Nanobody design against a DUF5675 domain-containing protein

Target, a DUF5675 domain-containing protein from Gammaproteobacteria: MVELERWAYTPVGVFGTLRIGRWSCYTVERPWAGNRPNVSCIPEGVYPLRMRRSGVVTRSTGGEYQEGWEVCDVPGRTFIMLHPANTMDDLEGCIGPGEDIGVVRGKWSVTHSRAAFRELMDQLDERDEWTLDIRPFRVQWP

Starting nanobody, numbered sequentially rather than by an antibody scheme: EVQLVESGGGVVQPGGSLRLSCVASRISVSLNNMAWYRQTPGNQRDWLATIVPGGAIMYADSVKGRFTVSRDNAKNTVYLQMNSLRPEDTALYYCRDLLYGYWGQGTLVTVSS

In silico complex, binder last:
Amino acid sequence: MVELERWAYTPVGVFGTLRIGRWSCYTVERPWAGNRPNVSCIPEGVYPLRMRRSGVVTRSTGGEYQEGWEVCDVPGRTFIMLHPANTMDDLEGCIGPGEDIGVVRGKWSVTHSRAAFRELMDQLDERDEWTLDIRPFRVQWP
Amino acid sequence: EVQLVESGGGVVQPGGSLRLSCVASRISVSLNNMAWYRQTPGNQRDWLATIVPGGAIMYADSVKGRFTVSRDNAKNTVYLQMNSLRPEDTALYYCRDLLYGYWGQGTLVTVSS
């Protein structure tokens, strides 16, 4: 199970924390815009992850990877990938991991996205079945 | 274990001010993304602000201009200064580390006449 908790909803991005067991990183996505293709982040829900070949993964990793994890079975959406990205401008509905939160060229961003992506790829053994659970912020303590 | 302890809540009239504190142990407030949240009586949970290690602060639109976050690295403490308080600001206020997800116990703010 991969868990994505979205904790900030802003005009310049939706920010969250991605957790796989004890490993975690930050994420950036586009603001919610009615699930519109190429504009919106995807809806909350639980989705299968499947490895696939991806041009955006190839380009955003400088060719270090040619495959990545697709978020599957998203209503009305296709080719939603986890891939390196810093700001919402680098995304059309995909999810960008990062080691930290920062400000890049006046925009809230995630930083060290390629390093975070590399770590993420190491966490997800392609021989296993993985799901992504996307949820809003939740208060779990007291 | 990481421990976060909020304080400074109380009862205040509309238009008033309060300063909340979050004292951290076993986690550095200067090296981690720290955030303030609240839970209202209707169980609505709101993100309010995040301070990053470099000192930049992201605010929710609903509190921008009224709430200010600061920190004191020597005391390992994050603050939330709340001004121009309104009855809808009545809530249990929490600080949180955003990477590991630890919470404090919360401190209650009641805005009423």

All structures and binding effects here are model predictions, and experiments might show otherwise.

1. Val52→Tyr/Leu99→Met gives a large predicted loss against the starting design, our first reference. There, binder Val52 in CDR2 lies against target Ile101 and Trp108, while Leu99 in CDR3 holds target Ser24 and Tyr26 through packing and backbone hydrogen bonds. Tyrosine may be too bulky, but the mutant has no reliable pose to inspect.

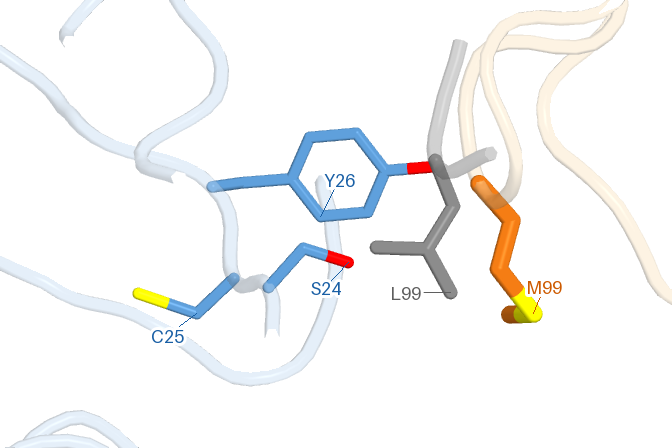
Leu99→Met laid onto the earlier pose, with the old side chain gray, the new one orange, and target Ser24, Cys25 and Tyr26 blue. Only one of the repeated predictions is pictured each time, with dashes for its possible hydrogen bonds; the description keeps to bonds found in a majority of the models.

2. With Val52→Pro/Met58→Leu/Arg96→Ser, computed binding goes down. In the reference, binder Met58 rests on target Phe15 and Trp108, and binder Arg96 forms a salt bridge with target Glu5. Serine cannot supply that charge, though the mutant's placement is uncertain and any of the changes could be responsible.

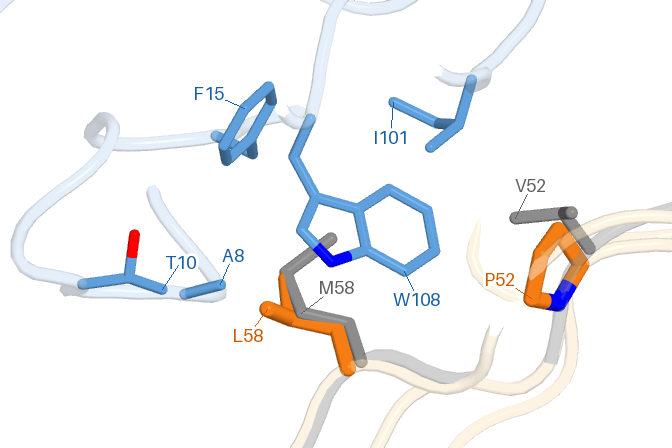
Met58→Leu and Val52→Pro with target Phe15, Ile101 and Trp108.

3. Asn33→Arg/Thr50→Ile/Leu99→Phe makes predicted affinity much lower. Binder Asn33 in CDR1 normally hydrogen-bonds to target Tyr26 and Asp100, and binder Thr50 touches target Trp7. All three replacements are larger, so crowding is plausible, but there is no dependable complex to confirm it.

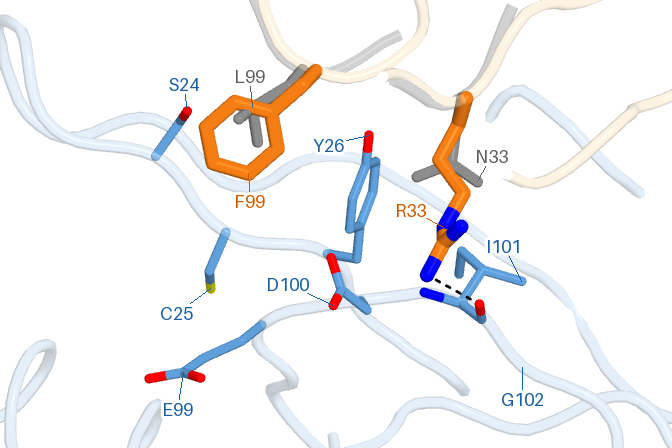
Leu99→Phe and Asn33→Arg with target Ser24, Tyr26 and Asp100.

4. Gly54→Ser/Leu98→Asn brings a predicted gain and becomes the reference. Binder Ser54 hydrogen-bonds to target Asp100, where glycine made no lasting contact. Binder Asn98 stays against target Trp7 but lacks leucine's backbone bond to target Thr17. The nanobody shifts, losing its Asn33 hydrogen bonds while its Tyr37 reaches target Trp141. The new hydroxyl and the repacking may both contribute.

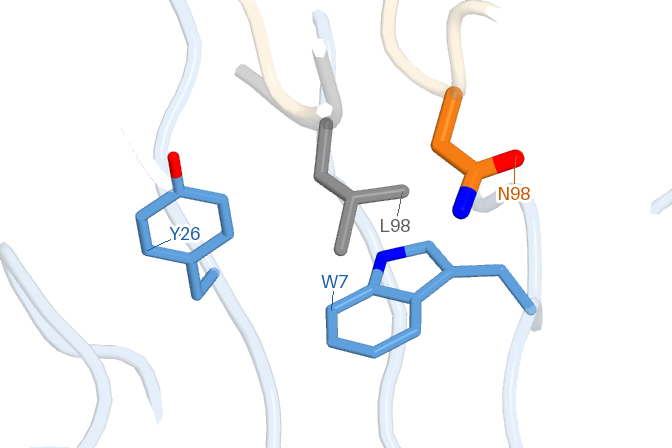
Leu98→Asn with target Trp7 and Tyr26.

5. With Tyr59→Trp/Asn98→Thr the modelled interface improves, and both changes are carried forward. Binder Tyr59 only grazed target Trp108, whereas Trp59 packs against it and adds a backbone hydrogen bond. Binder Thr98 keeps the contact with target Trp7, and binder Asn33 gains bonds to target Thr17 and Tyr26. The broader aromatic surface is one plausible source of the gain.

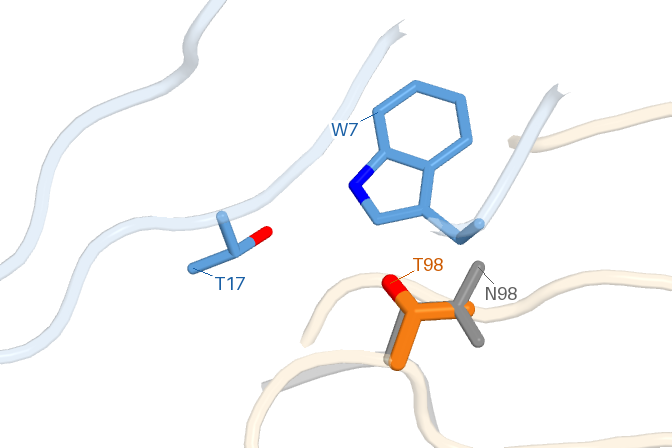
Asn98→Thr with target Trp7 and Thr17.

6. Ala56→Leu/Thr98→Leu/Gly101→Tyr sends computed binding sharply down. The pose moves, and binder residue 56 trades target Ile101 for Trp108. Binder Leu98 recovers the backbone bond to target Thr17, and binder Tyr101 meets target Arg19. These additions look harmless, but the nanobody's Tyr37 and Arg45 let go of target Trp141, which may account for part of the loss.

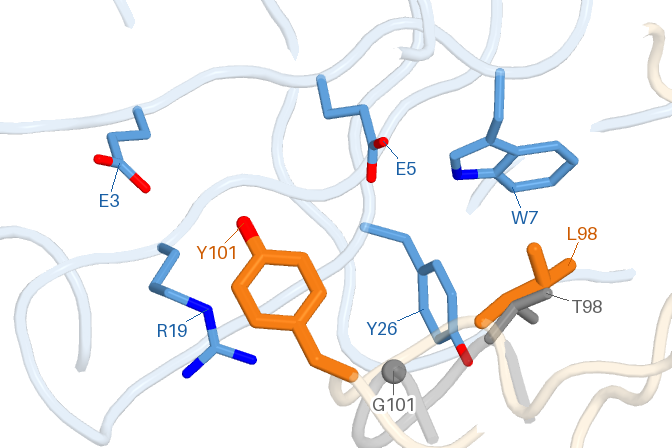
Thr98→Leu and Gly101→Tyr, with the old binder laid onto the new pose, beside target Trp7, Arg19 and Tyr26.

7. For Val52→Ile/Met58→Leu, the predicted loss is large. In the reference, binder Val52 touches target Tyr26 and Ile101, while binder Met58 nestles among target Trp7, Phe15, Ile101 and Trp108. Branched leucine may fit this hydrophobic patch less well than flexible methionine, but the mutant cannot be placed with confidence.

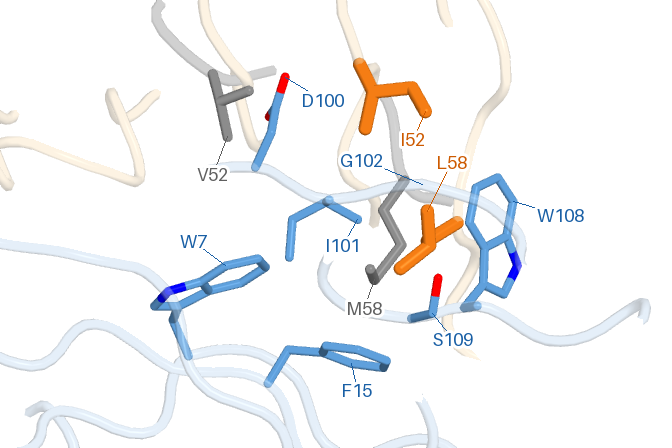
Met58→Leu and Val52→Ile with target Trp7, Phe15, Ile101 and Trp108.

8. Leu99→Arg/Gly101→Lys has lower predicted affinity. Where binder Leu99 simply leaned on target Arg19, Arg99 hydrogen-bonds to target Arg19, Ser24 and Glu99. Binder Lys101 gains a salt bridge to target Glu3 but also approaches the positive Arg19. That repulsion, the cost of stripping water from charged groups, or the accompanying shift in pose may outweigh the new bonds.

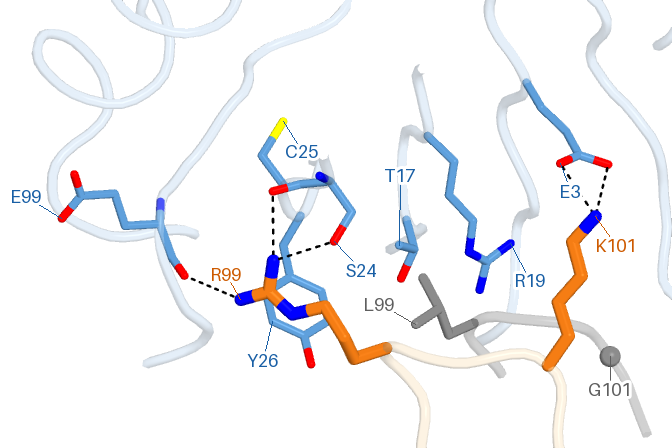
Leu99→Arg and Gly101→Lys with target Glu3, Arg19, Ser24 and Glu99.

9. With Asn33→Tyr/Ile57→Pro/Gly101→Asn, the modelled interface deteriorates badly, and no trustworthy pose emerges. Of the replaced binder residues, only Asn33 was closely engaged, bonding to target Thr17 and Tyr26. A tyrosine ring probably cannot reproduce that geometry, and proline could also distort the CDR2 backbone.

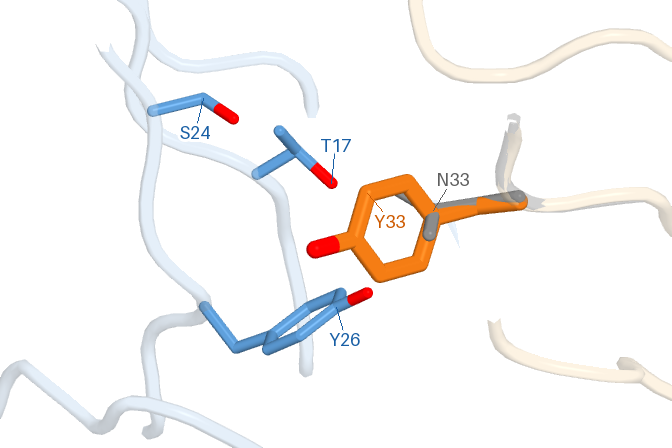
Asn33→Tyr laid onto the earlier pose, with target Thr17, Ser24 and Tyr26.

10. Thr98→Asn/Tyr100→Phe gives a predicted loss. Binder Asn98 keeps its contact with target Trp7 and adds backbone bonds to target Thr17 and Arg19, but binder Phe100 only brushes Arg19, against which tyrosine had packed. As the nanobody moves, its Tyr37 also loses target Trp7 and Trp141. The contacts run both ways and do not single out a cause.

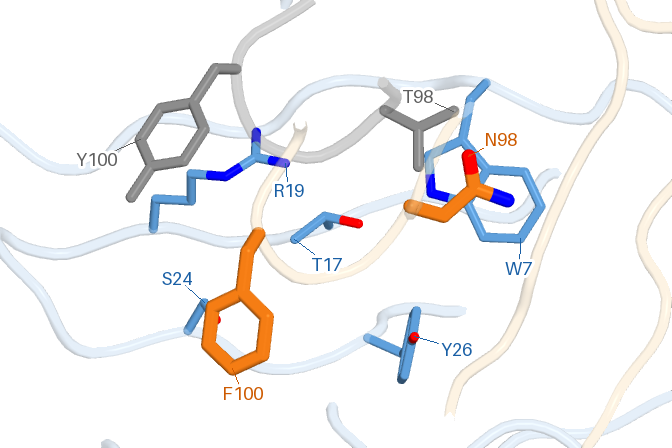
Thr98→Asn and Tyr100→Phe with target Trp7, Thr17 and Arg19.

11. Computed binding for Val52→Ile/Gly101→Lys goes down steeply. Isoleucine adds bulk where binder Val52 meets target Tyr26 and Ile101, and lysine may again come near target Arg19, as in mutant 8. Without a credible pose, both explanations remain conjecture.

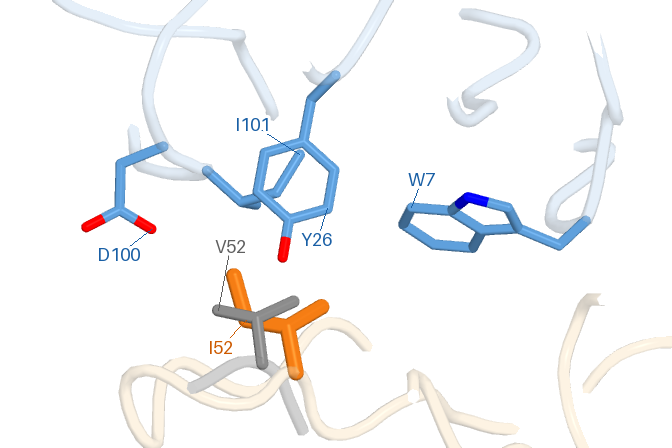
Val52→Ile with target Trp7, Tyr26, Asp100 and Ile101.

12. Pro53→Lys/Thr98→Asn has higher predicted affinity and replaces mutant 5 as the reference. Binder Pro53 hardly reached target Tyr26, whereas Lys53 lies against target Asp100 and forms a salt bridge with it. In the shifted pose, binder Asn33 also bonds to Asp100, and binder Asn98 makes backbone bonds to target Thr17 and Arg19. Mutant 10 shared Thr98→Asn and lost, which points to the lysine without isolating it.

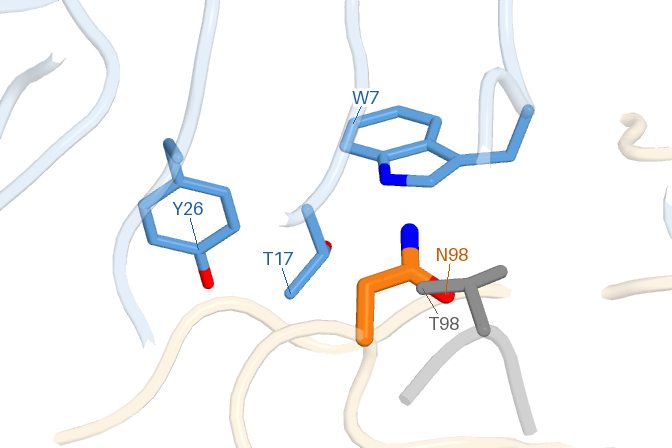
Thr98→Asn with target Trp7, Thr17 and Tyr26.

13. Val52→Ile/Tyr100→Arg/Gly101→Asn improves the modelled interface, and all three changes are kept. Binder Ile52 retains valine's contacts with target Ile101 and Trp108 and extends to Gly102. Binder Asn101 settles against target Arg19, while binder residue 100 stays peripheral. Isoleucine accompanied large losses in mutants 7 and 11, so its effect may depend on the pose, or its partners there were at fault.

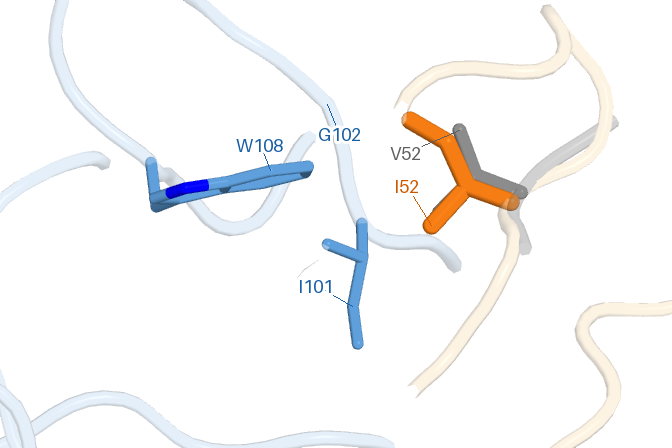
Val52→Ile with target Ile101, Gly102 and Trp108.

14. Asn33→Tyr/Ile52→Val/Arg100→Ile produces a large predicted loss. Binder Tyr33 hydrogen-bonds to target Asp100 and the Ile101 backbone but lacks asparagine's bond to Tyr26. Binder Val52 gives up target Gly102, and binder Ile100 makes little contact. The nanobody's Leu99 also loses its hold on target Ser24 and Cys25, suggesting that the ring is accommodated at CDR3's expense.

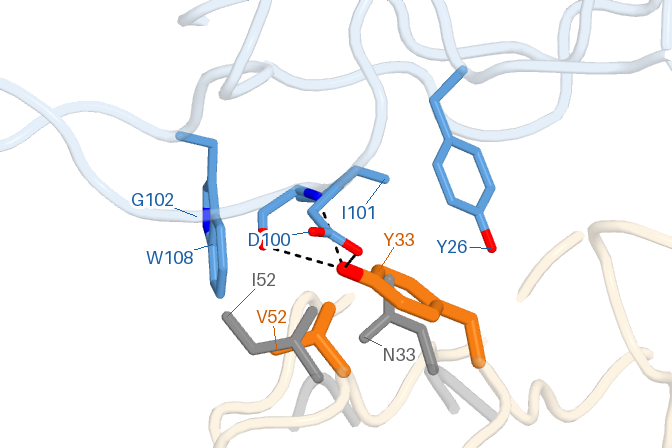
Asn33→Tyr and Ile52→Val with target Tyr26, Asp100, Ile101 and Gly102.

15. With Ala56→Ser/Leu99→Phe, computed binding goes down. Binder Ser56 still touches target Trp108, though a hydroxyl may suit that ring less well than plain alanine. Binder Phe99 packs against the same residues as leucine but loses the backbone bond to target Arg19, perhaps because its bulk displaces the loop.

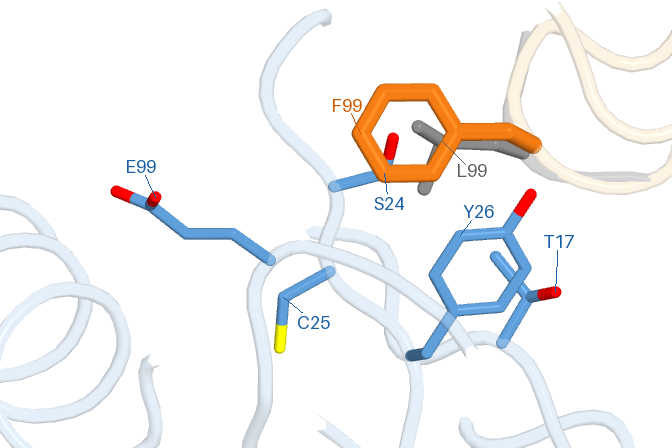
Leu99→Phe with target Ser24, Cys25 and Tyr26.

The best design overall is mutant 13, a large predicted gain over the start, carrying Val52→Ile/Pro53→Lys/Gly54→Ser/Tyr59→Trp/Leu98→Asn/Tyr100→Arg/Gly101→Asn: EVQLVESGGGVVQPGGSLRLSCVASRISVSLNNMAWYRQTPGNQRDWLATIIKSGAIMWADSVKGRFTVSRDNAKNTVYLQMNSLRPEDTALYYCRDNLRNYWGQGTLVTVSS

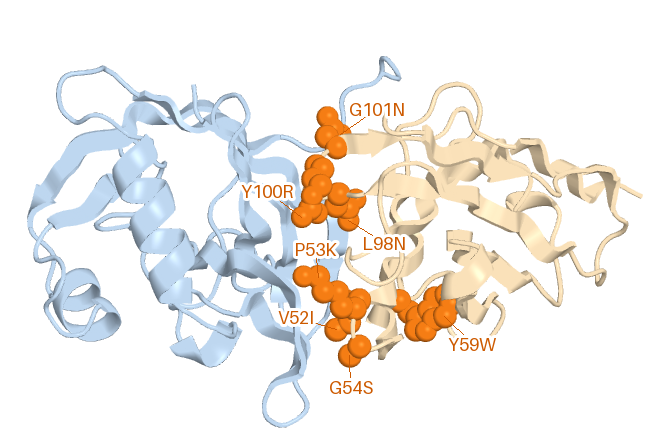
The whole final complex, with the target pale blue, the binder pale orange, and side chains that differ from the start as orange spheres.

The predictions favor a binder that covers the target's Phe15, Ile101 and Trp108 patch with nonpolar side chains, here Ile52, Ala56 and Met58. They favor positive partners for the target's acids, binder Lys53 for Asp100 and Arg96 for Glu5, and a compact polar Asn33 that bonds to target Tyr26 and Asp100. In CDR3, Asn98 and Leu99 make backbone bonds to target Arg19 and Ser24 while packing against target Trp7 and Tyr26. The framework aromatics Tyr37, Trp47, Tyr94 and Trp103 extend the interface over target Trp7, Phe137 and Trp141.

The predictions disfavor bulky residues at binder position 33, lysine at 101 near target Arg19, and the replacements tried for binder Ala56, Met58 and Leu99. These changes always came with others, so each is a caution rather than a rule.